The target is a bacterial DUF1801 domain-containing protein.

Target sequence: MSDIKEKFSSVDDYIRSFPEDVQEILEQLRQIIKATVPEAEEVISYNMPTYKLNGQLVYFAGWKKHIALYAAGSAAKLYADELVPYLQDKGTLQFPLNQPMPFDLIRRIVLYRAQENLDTQSSKTV

Starting nanobody, numbered sequentially along the chain: DVQLVESGGGSVQAGGSLRLSCAASGRTSSILTMAWFRQAPGKEREFVVAIMVPEGPTSYADSVKGRFTISVDNAKDTVYLQMNSLKPEDTAVYYCAAASGLIDDISDVDYWGLGTQVTVSS

Predicted complex (target, then binder):
Amino acid sequence: MSDIKEKFSSVDDYIRSFPEDVQEILEQLRQIIKATVPEAEEVISYNMPTYKLNGQLVYFAGWKKHIALYAAGSAAKLYADELVPYLQDKGTLQFPLNQPMPFDLIRRIVLYRAQENLDTQSSKTV
Amino acid sequence: DVQLVESGGGSVQAGGSLRLSCAASGRTSSILTMAWFRQAPGKEREFVVAIMVPEGPTSYADSVKGRFTISVDNAKDTVYLQMNSLKPEDTAVYYCAAASGLIDDISDVDYWGLGTQVTVSS
């Protein structure tokens, strides 16, 4: 009889389900997001690590040969030239595991999205 | 642009089943997520389920887990909602939704359908 609850209940459990070398990459990604936006809420959604700050901030997932990043939105347009190697169909960003992870580019994407979310929150009440 | 057309709504008795369909047309290559929302009279529209297309994980509201199943036919750009063990509290207008990003709530939706009525009588 299969377990009817969600597959992962925490980002810790999600990361632990991968091979050790992938766990290190996923944890580095997690730590970059947390350091960049310490006030973001960390949850599991779509069975993947999810970060919220006044709405969607970023999601990431590990796959067999790459890491995917979602909700890059307007940041993907702003950094389009740098993102060409990673951009896939339907706007998904994929970062091959057999290449160095562009953590600084990812950090800049997350920072931009965080500022965008915060600016939207404050614009109507002032 | 993207158009969403729902079908399959109707009336059933509690414990019954219905299958909703949502056909997407237009610029569908940009759509990452398709979803269902519902709105009962006098209530706010609420998230029911979403799926990343063409294949990917799903997200279900707690109130429908184990009873509802979302699926997709990528050749037809169509998603389905199989609703089993229906309860009177499932009575609502069901709306198909789509977005170029992931959908967690109403503010994430780029395109809406016109809705299809589901009525569950006791």

Every structure and binding effect described here is a computational prediction, not a measurement.

Mutant 1 swaps A50S in the binder's CDR2 and D108E in CDR3. A50 rests against the target's Y46, and D108 against its Q56. Could you estimate whether this strengthens, weakens or preserves binding?

Prediction: Weakens it greatly, by this estimate. No reliable binding arrangement emerges. A polar serine may suit the Y46 ring less than alanine does, but the swaps cannot be separated. The starting design remains the running best.

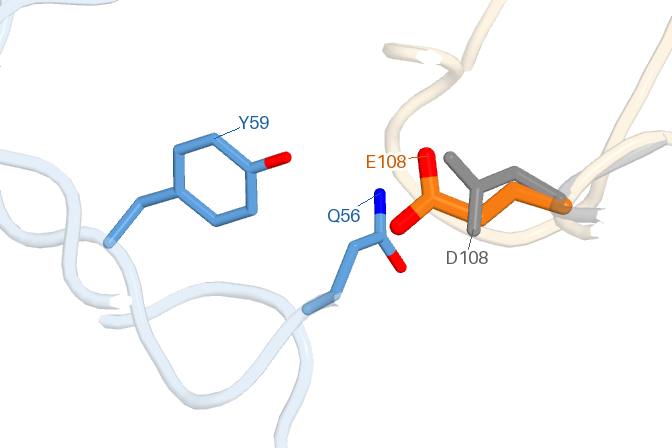
D108E near target Q56 and Y59, with the variant laid onto the earlier pose, the old side chain gray, the new one orange and target residues blue. In every panel, a dashed line is a polar contact in that particular model; the text goes by what most predictions agree on, which may be fewer bonds.

Mutant 2 makes V53A in CDR2, where the valine only grazes the target's K90. Would you expect it to destabilise the complex?

Prediction: Yes, the complex is likely destabilised. A53 holds no lasting contact with the target. Even a light touch on the lysine may matter, or valine may help shape the loop. The swap is dropped.

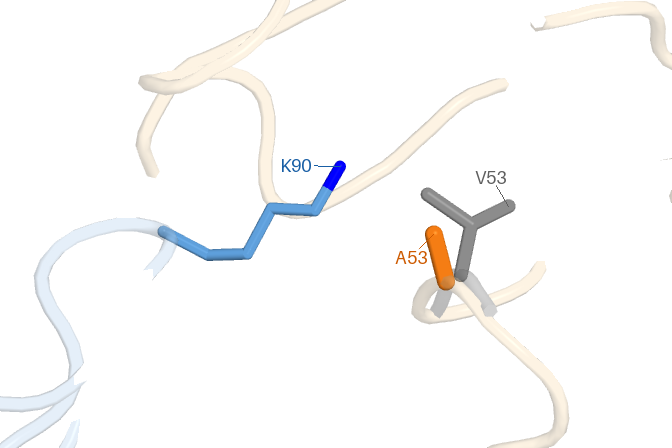
V53A beside target K90.

Mutant 3 makes L102M in CDR3. The leucine sits against target Y46, Y59 and Y70, and its backbone hydrogen-bonds to Q56. Is this variant expected to keep, gain or lose binding?

Prediction: Likely to gain binding. M102 keeps all those contacts. Binder L32 now meets target T92, while binder D104 loses a hydrogen bond to S45. Methionine's flexible chain and polarisable sulfur may fit the aromatic rings better. This becomes the running best.

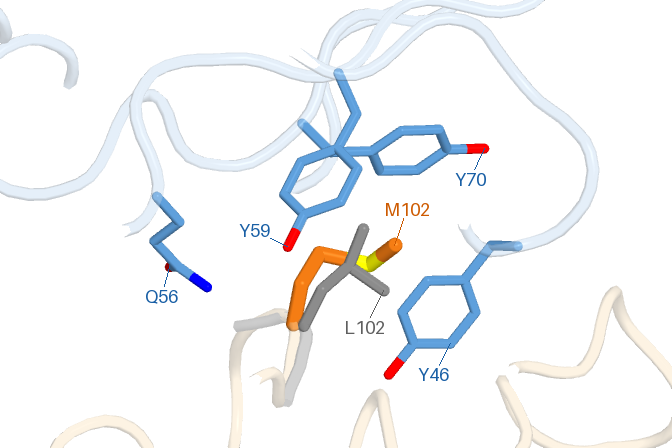
L102M among target Y46, Q56, Y59 and Y70.

Mutant 4 pairs M52L and S59K in CDR2. M52 lies against target Y46, M48 and Y70, and S59 against Y46. What is your best estimate of the effect on binding?

Prediction: Strengthens it, by this estimate. L52 keeps both tyrosines but leaves M48, and K59 still rests on Y46. Binder D104 gains a hydrogen bond to Q56, while binder T33 parts from Y46. Lysine's long stem may cover the ring better, though either swap could be responsible. Both join the running best.

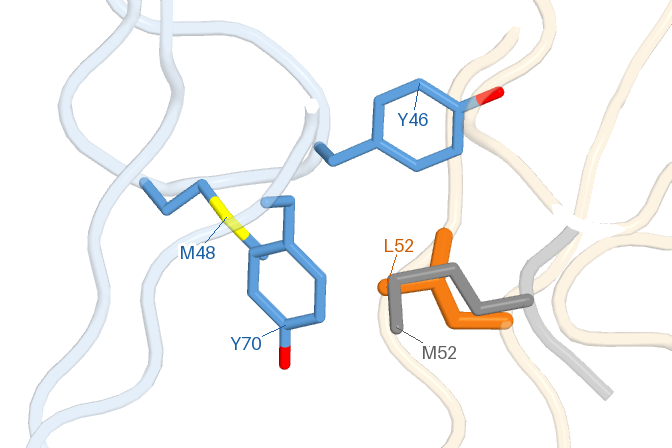
M52L with target Y46, M48 and Y70.

Mutant 5 makes E55P in CDR2, where the glutamate leans on the target's W63. Would you expect this to destabilise the complex?

Prediction: Yes, it is likely destabilised. P55 has no persistent target contact. Proline probably lacks the reach to meet the tryptophan and may also constrain the loop. E55 stays.

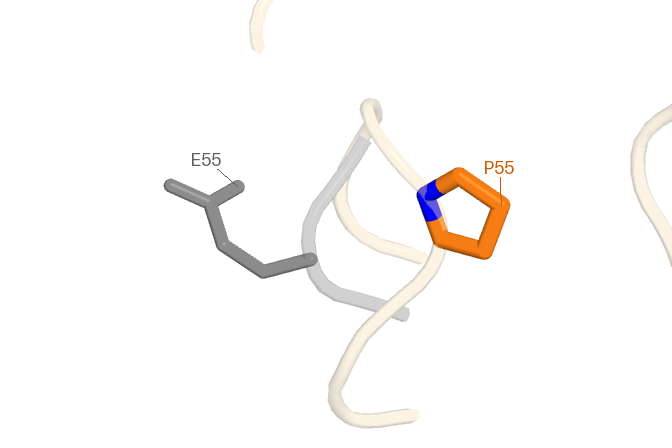
E55P, with the old binder laid onto the new pose and no target residue close enough to be drawn.

Mutant 6 combines V53E in CDR2 with D104I in CDR3. V53 brushes target K90, and D104 hydrogen-bonds to target Q56 and Y59. I would be grateful to learn whether binding is expected to hold, rise or fall.

Prediction: Likely to fall sharply. The binder shifts position. E53 lies against K90 without forming a salt bridge, and I104 only skims S45. Hydrogen bonds from the binder's I31 backbone to K90 and from D108 to Q56 disappear. Isoleucine cannot replace aspartate's side-chain hydrogen bonds, a plausible cause, although E53 may contribute. Neither swap is kept.

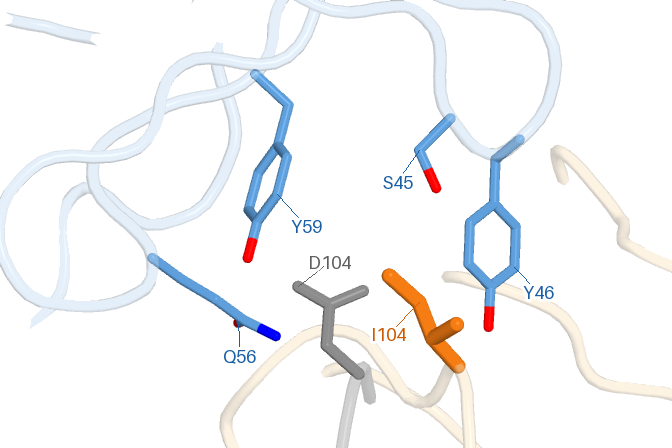
D104I near target S45, Y46, Q56 and Y59.

Mutant 7 makes L52P in CDR2 and I103G in CDR3. L52 presses on target Y46 and Y70, and the I103 backbone hydrogen-bonds to Y46. Could you estimate whether binding strengthens, weakens or is preserved?

Prediction: Weakens greatly, by this estimate. The binder cannot be placed with any certainty. Proline may distort CDR2 and glycine may loosen CDR3, each at a point that holds Y46. The running best stands.

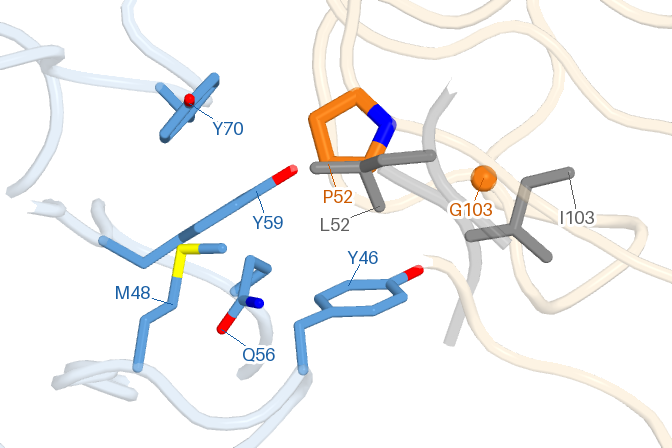
L52P and I103G with target Y46, M48, Q56, Y59 and Y70.

Mutant 8 pairs E55I in CDR2 with D104L in CDR3. E55 rests on target W63, and D104 hydrogen-bonds to target Q56 and Y59. Would you expect the pair to destabilise the complex?

Prediction: Yes, it is likely destabilised severely. The model offers no dependable complex to inspect. As in mutant 6, a hydrocarbon at 104 may leave polar partners unsatisfied, but losing E55 could also matter. Both swaps are discarded.

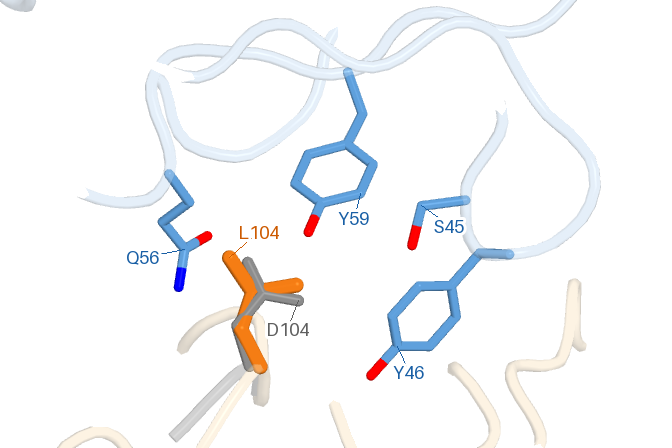
D104L near target S45, Y46, Q56 and Y59.

Mutant 9 makes I103V in CDR3, where the isoleucine's backbone hydrogen-bonds to target Y46. Is this variant expected to keep, gain or lose binding?

Prediction: Likely to keep it. V103 makes the same bond, and binder S29 picks up a backbone hydrogen bond to K90. A similar branched side chain probably supports the same main-chain shape. With no clear gain, the running best retains I103.

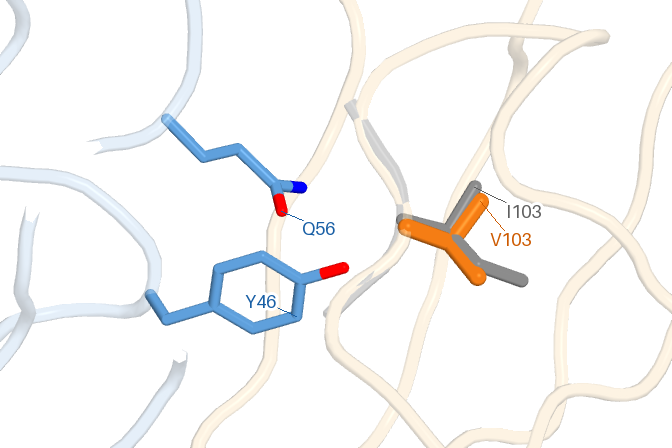
I103V beside target Y46 and Q56.

Mutant 10 combines S29R in CDR1 with D104E in CDR3. S29 just reaches target K90, and D104 hydrogen-bonds to target Q56 and Y59. What is your best estimate of the effect on binding?

Prediction: Strengthens it, by this estimate. R29 forms a salt bridge with target D89 and a backbone hydrogen bond to K90. E104 hydrogen-bonds to S45 and Y59 and lies against Q56 and Y59, while binder K59 also bonds to S45. The new charge pair and the longer acid could both help. Together they enter the running best.

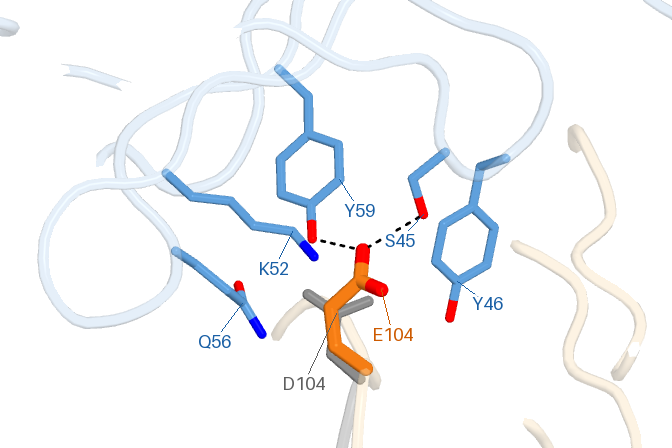
D104E with target S45, Y46, K52, Q56 and Y59.

Mutant 11 makes G56I and P57G in CDR2. G56 has no regular target contact, while P57 nestles against target Y46, M48 and W63. Would you expect this to destabilise the complex?

Prediction: Yes, it is likely destabilised. I56 reaches W63, but G57 hardly meets Y46. Binder R29 loses its links to D89 and K90, and binder K59 its bond to S45. The new contact probably cannot repay the loss of proline's packing and stiffness. Neither swap is kept.

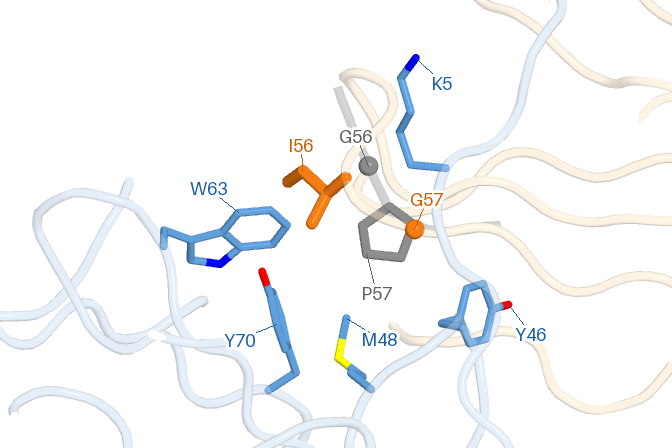
G56I and P57G near target Y46, M48, W63 and Y70.

Mutant 12 pairs V53R in CDR2 with M102V in CDR3. V53 grazes target K90. M102 contacts target Y46, Y59 and Y70, with a backbone hydrogen bond to Q56. I would be grateful to learn whether binding is expected to hold, rise or fall.

Prediction: Likely to hold. R53 lies against K90 despite their like charges and makes a backbone hydrogen bond to T92. V102 keeps the other contacts but loses Y70. Binder E55 gains contacts with W63 and H66, while binder I31 and K59 lose hydrogen bonds. Gains around CDR2 may offset the shorter side chain at 102. The running best is unchanged.

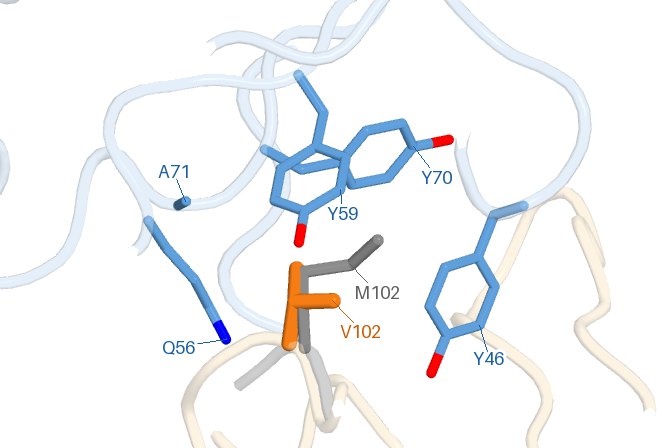
M102V among target Y46, Q56, Y59 and Y70.

Mutant 13 makes M102Y and E104L in CDR3. M102 sits among target Y46, Y59 and Y70 and bonds to Q56 through its backbone. E104 hydrogen-bonds to S45 and Y59 and touches Q56. Could you estimate whether binding strengthens, weakens or is preserved?

Prediction: Weakens greatly, by this estimate. No trustworthy binding mode is found. A rigid ring at 102 may crowd the target's tyrosines, and leucine at 104 has no polar group to offer. Both swaps are dropped.

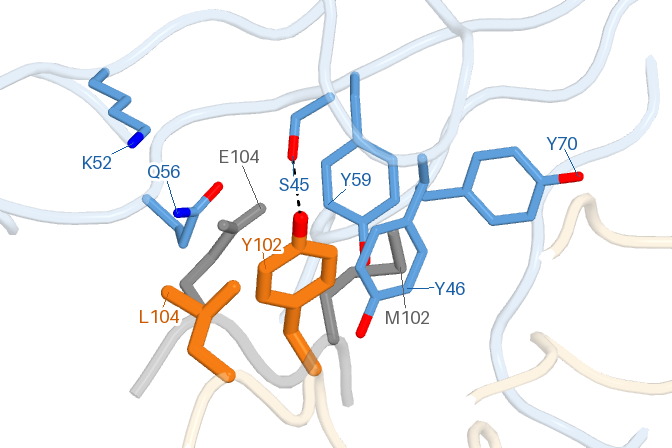
M102Y and E104L with target S45, Y46, Q56, Y59 and Y70.

Mutant 14 combines T58D in CDR2 with E104V in CDR3. T58 lightly touches target Y46 and N47, and E104 hydrogen-bonds to target S45 and Y59. Would you expect the pair to destabilise the complex?

Prediction: Yes, it is likely destabilised. D58 stays as marginal as the threonine. V104 retains only a contact with Q56, and binder R29 loses its backbone bond to K90. The missing hydrogen bonds at 104 seem the likelier cause, though that swap is not isolated. The running best stands.

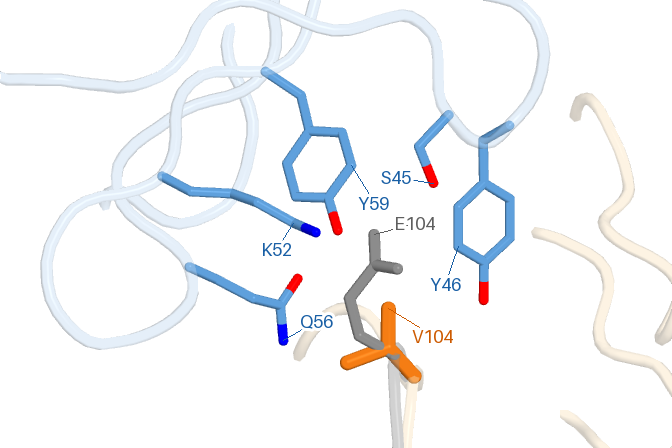
E104V near target S45, Q56 and Y59.

Mutant 15 pairs V53R in CDR2 with D108E in CDR3. V53 brushes target K90, and D108 hydrogen-bonds to target Q56. Is this variant expected to keep, gain or lose binding?

Prediction: Likely to gain binding. R53 rests against K90, and E108 keeps the bond to Q56. Binder E55 now meets W63 and hydrogen-bonds to Q94, while the binder's I31, P57 and E104 lose contacts with K90, Y46 and Q56, respectively. Arginine's long stem may pack well enough to outweigh charge repulsion, but neither swap can be credited alone. E108 is tolerated here, which casts suspicion on A50S in mutant 1. This becomes the running best.

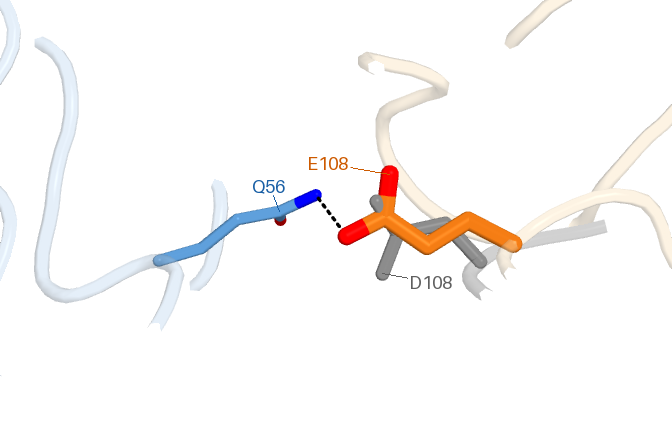
D108E beside target Q56.

Mutant 16 makes R29T in CDR1 and L52G in CDR2. R29 has a salt bridge to target D89 and a backbone hydrogen bond to K90, and L52 presses on target Y46 and Y70. What is your best estimate of the effect on binding?

Prediction: Weakens it, by this estimate. T29 only skims D89, K90 and G91, G52 scarcely reaches Y46, and binder L32 leaves K90. Binder R53 and P54 find T92, and E55 finds H66, but these gains apparently cannot replace the salt bridge and tyrosine packing. Neither swap is kept.

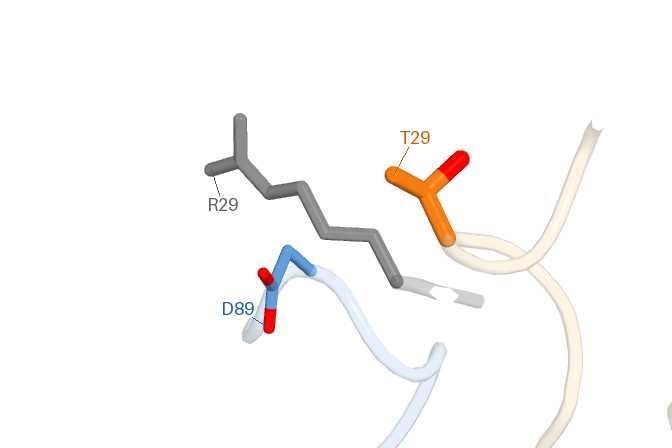
R29T beside target D89.

The overall best is mutant 15, predicted to bind far better than the start. It carries S29R, M52L, V53R, S59K, L102M, D104E and D108E.

Final sequence: DVQLVESGGGSVQAGGSLRLSCAASGRTRSILTMAWFRQAPGKEREFVVAILRPEGPTKYADSVKGRFTISVDNAKDTVYLQMNSLKPEDTAVYYCAAASGMIEDISEVDYWGLGTQVTVSS

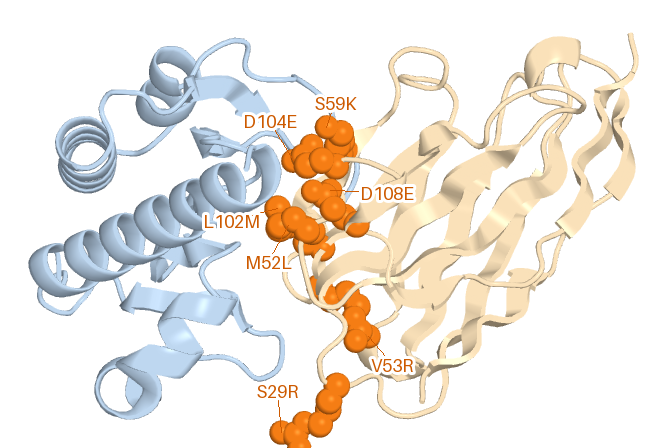
The whole final complex, with the target pale blue, the binder pale orange and side chains that differ from the start as orange spheres.

What does this target want from a binder?

The predictions favor nonpolar packing on the target's Y46, Y59 and Y70. Methionine at binder position 102 meets all three, supported by A50, L52 and the stem of K59, while P57 covers target M48 and W63. The backbone at 102 and 103 bonds to target Q56 and Y46, and either isoleucine or valine serves at 103.

Around that core, they favor long, charged side chains: E104 for target S45 and Y59, E108 for Q56, E55 for W63 and Q94, and R29 for D89. Arginine at 53 can lie along target K90 despite the shared charge.

They argue against hydrophobic residues at 104, proline or glycine at 52, and giving up P57, although all of these come from paired swaps. Alanine at 53 and proline at 55 each lower predicted binding on their own.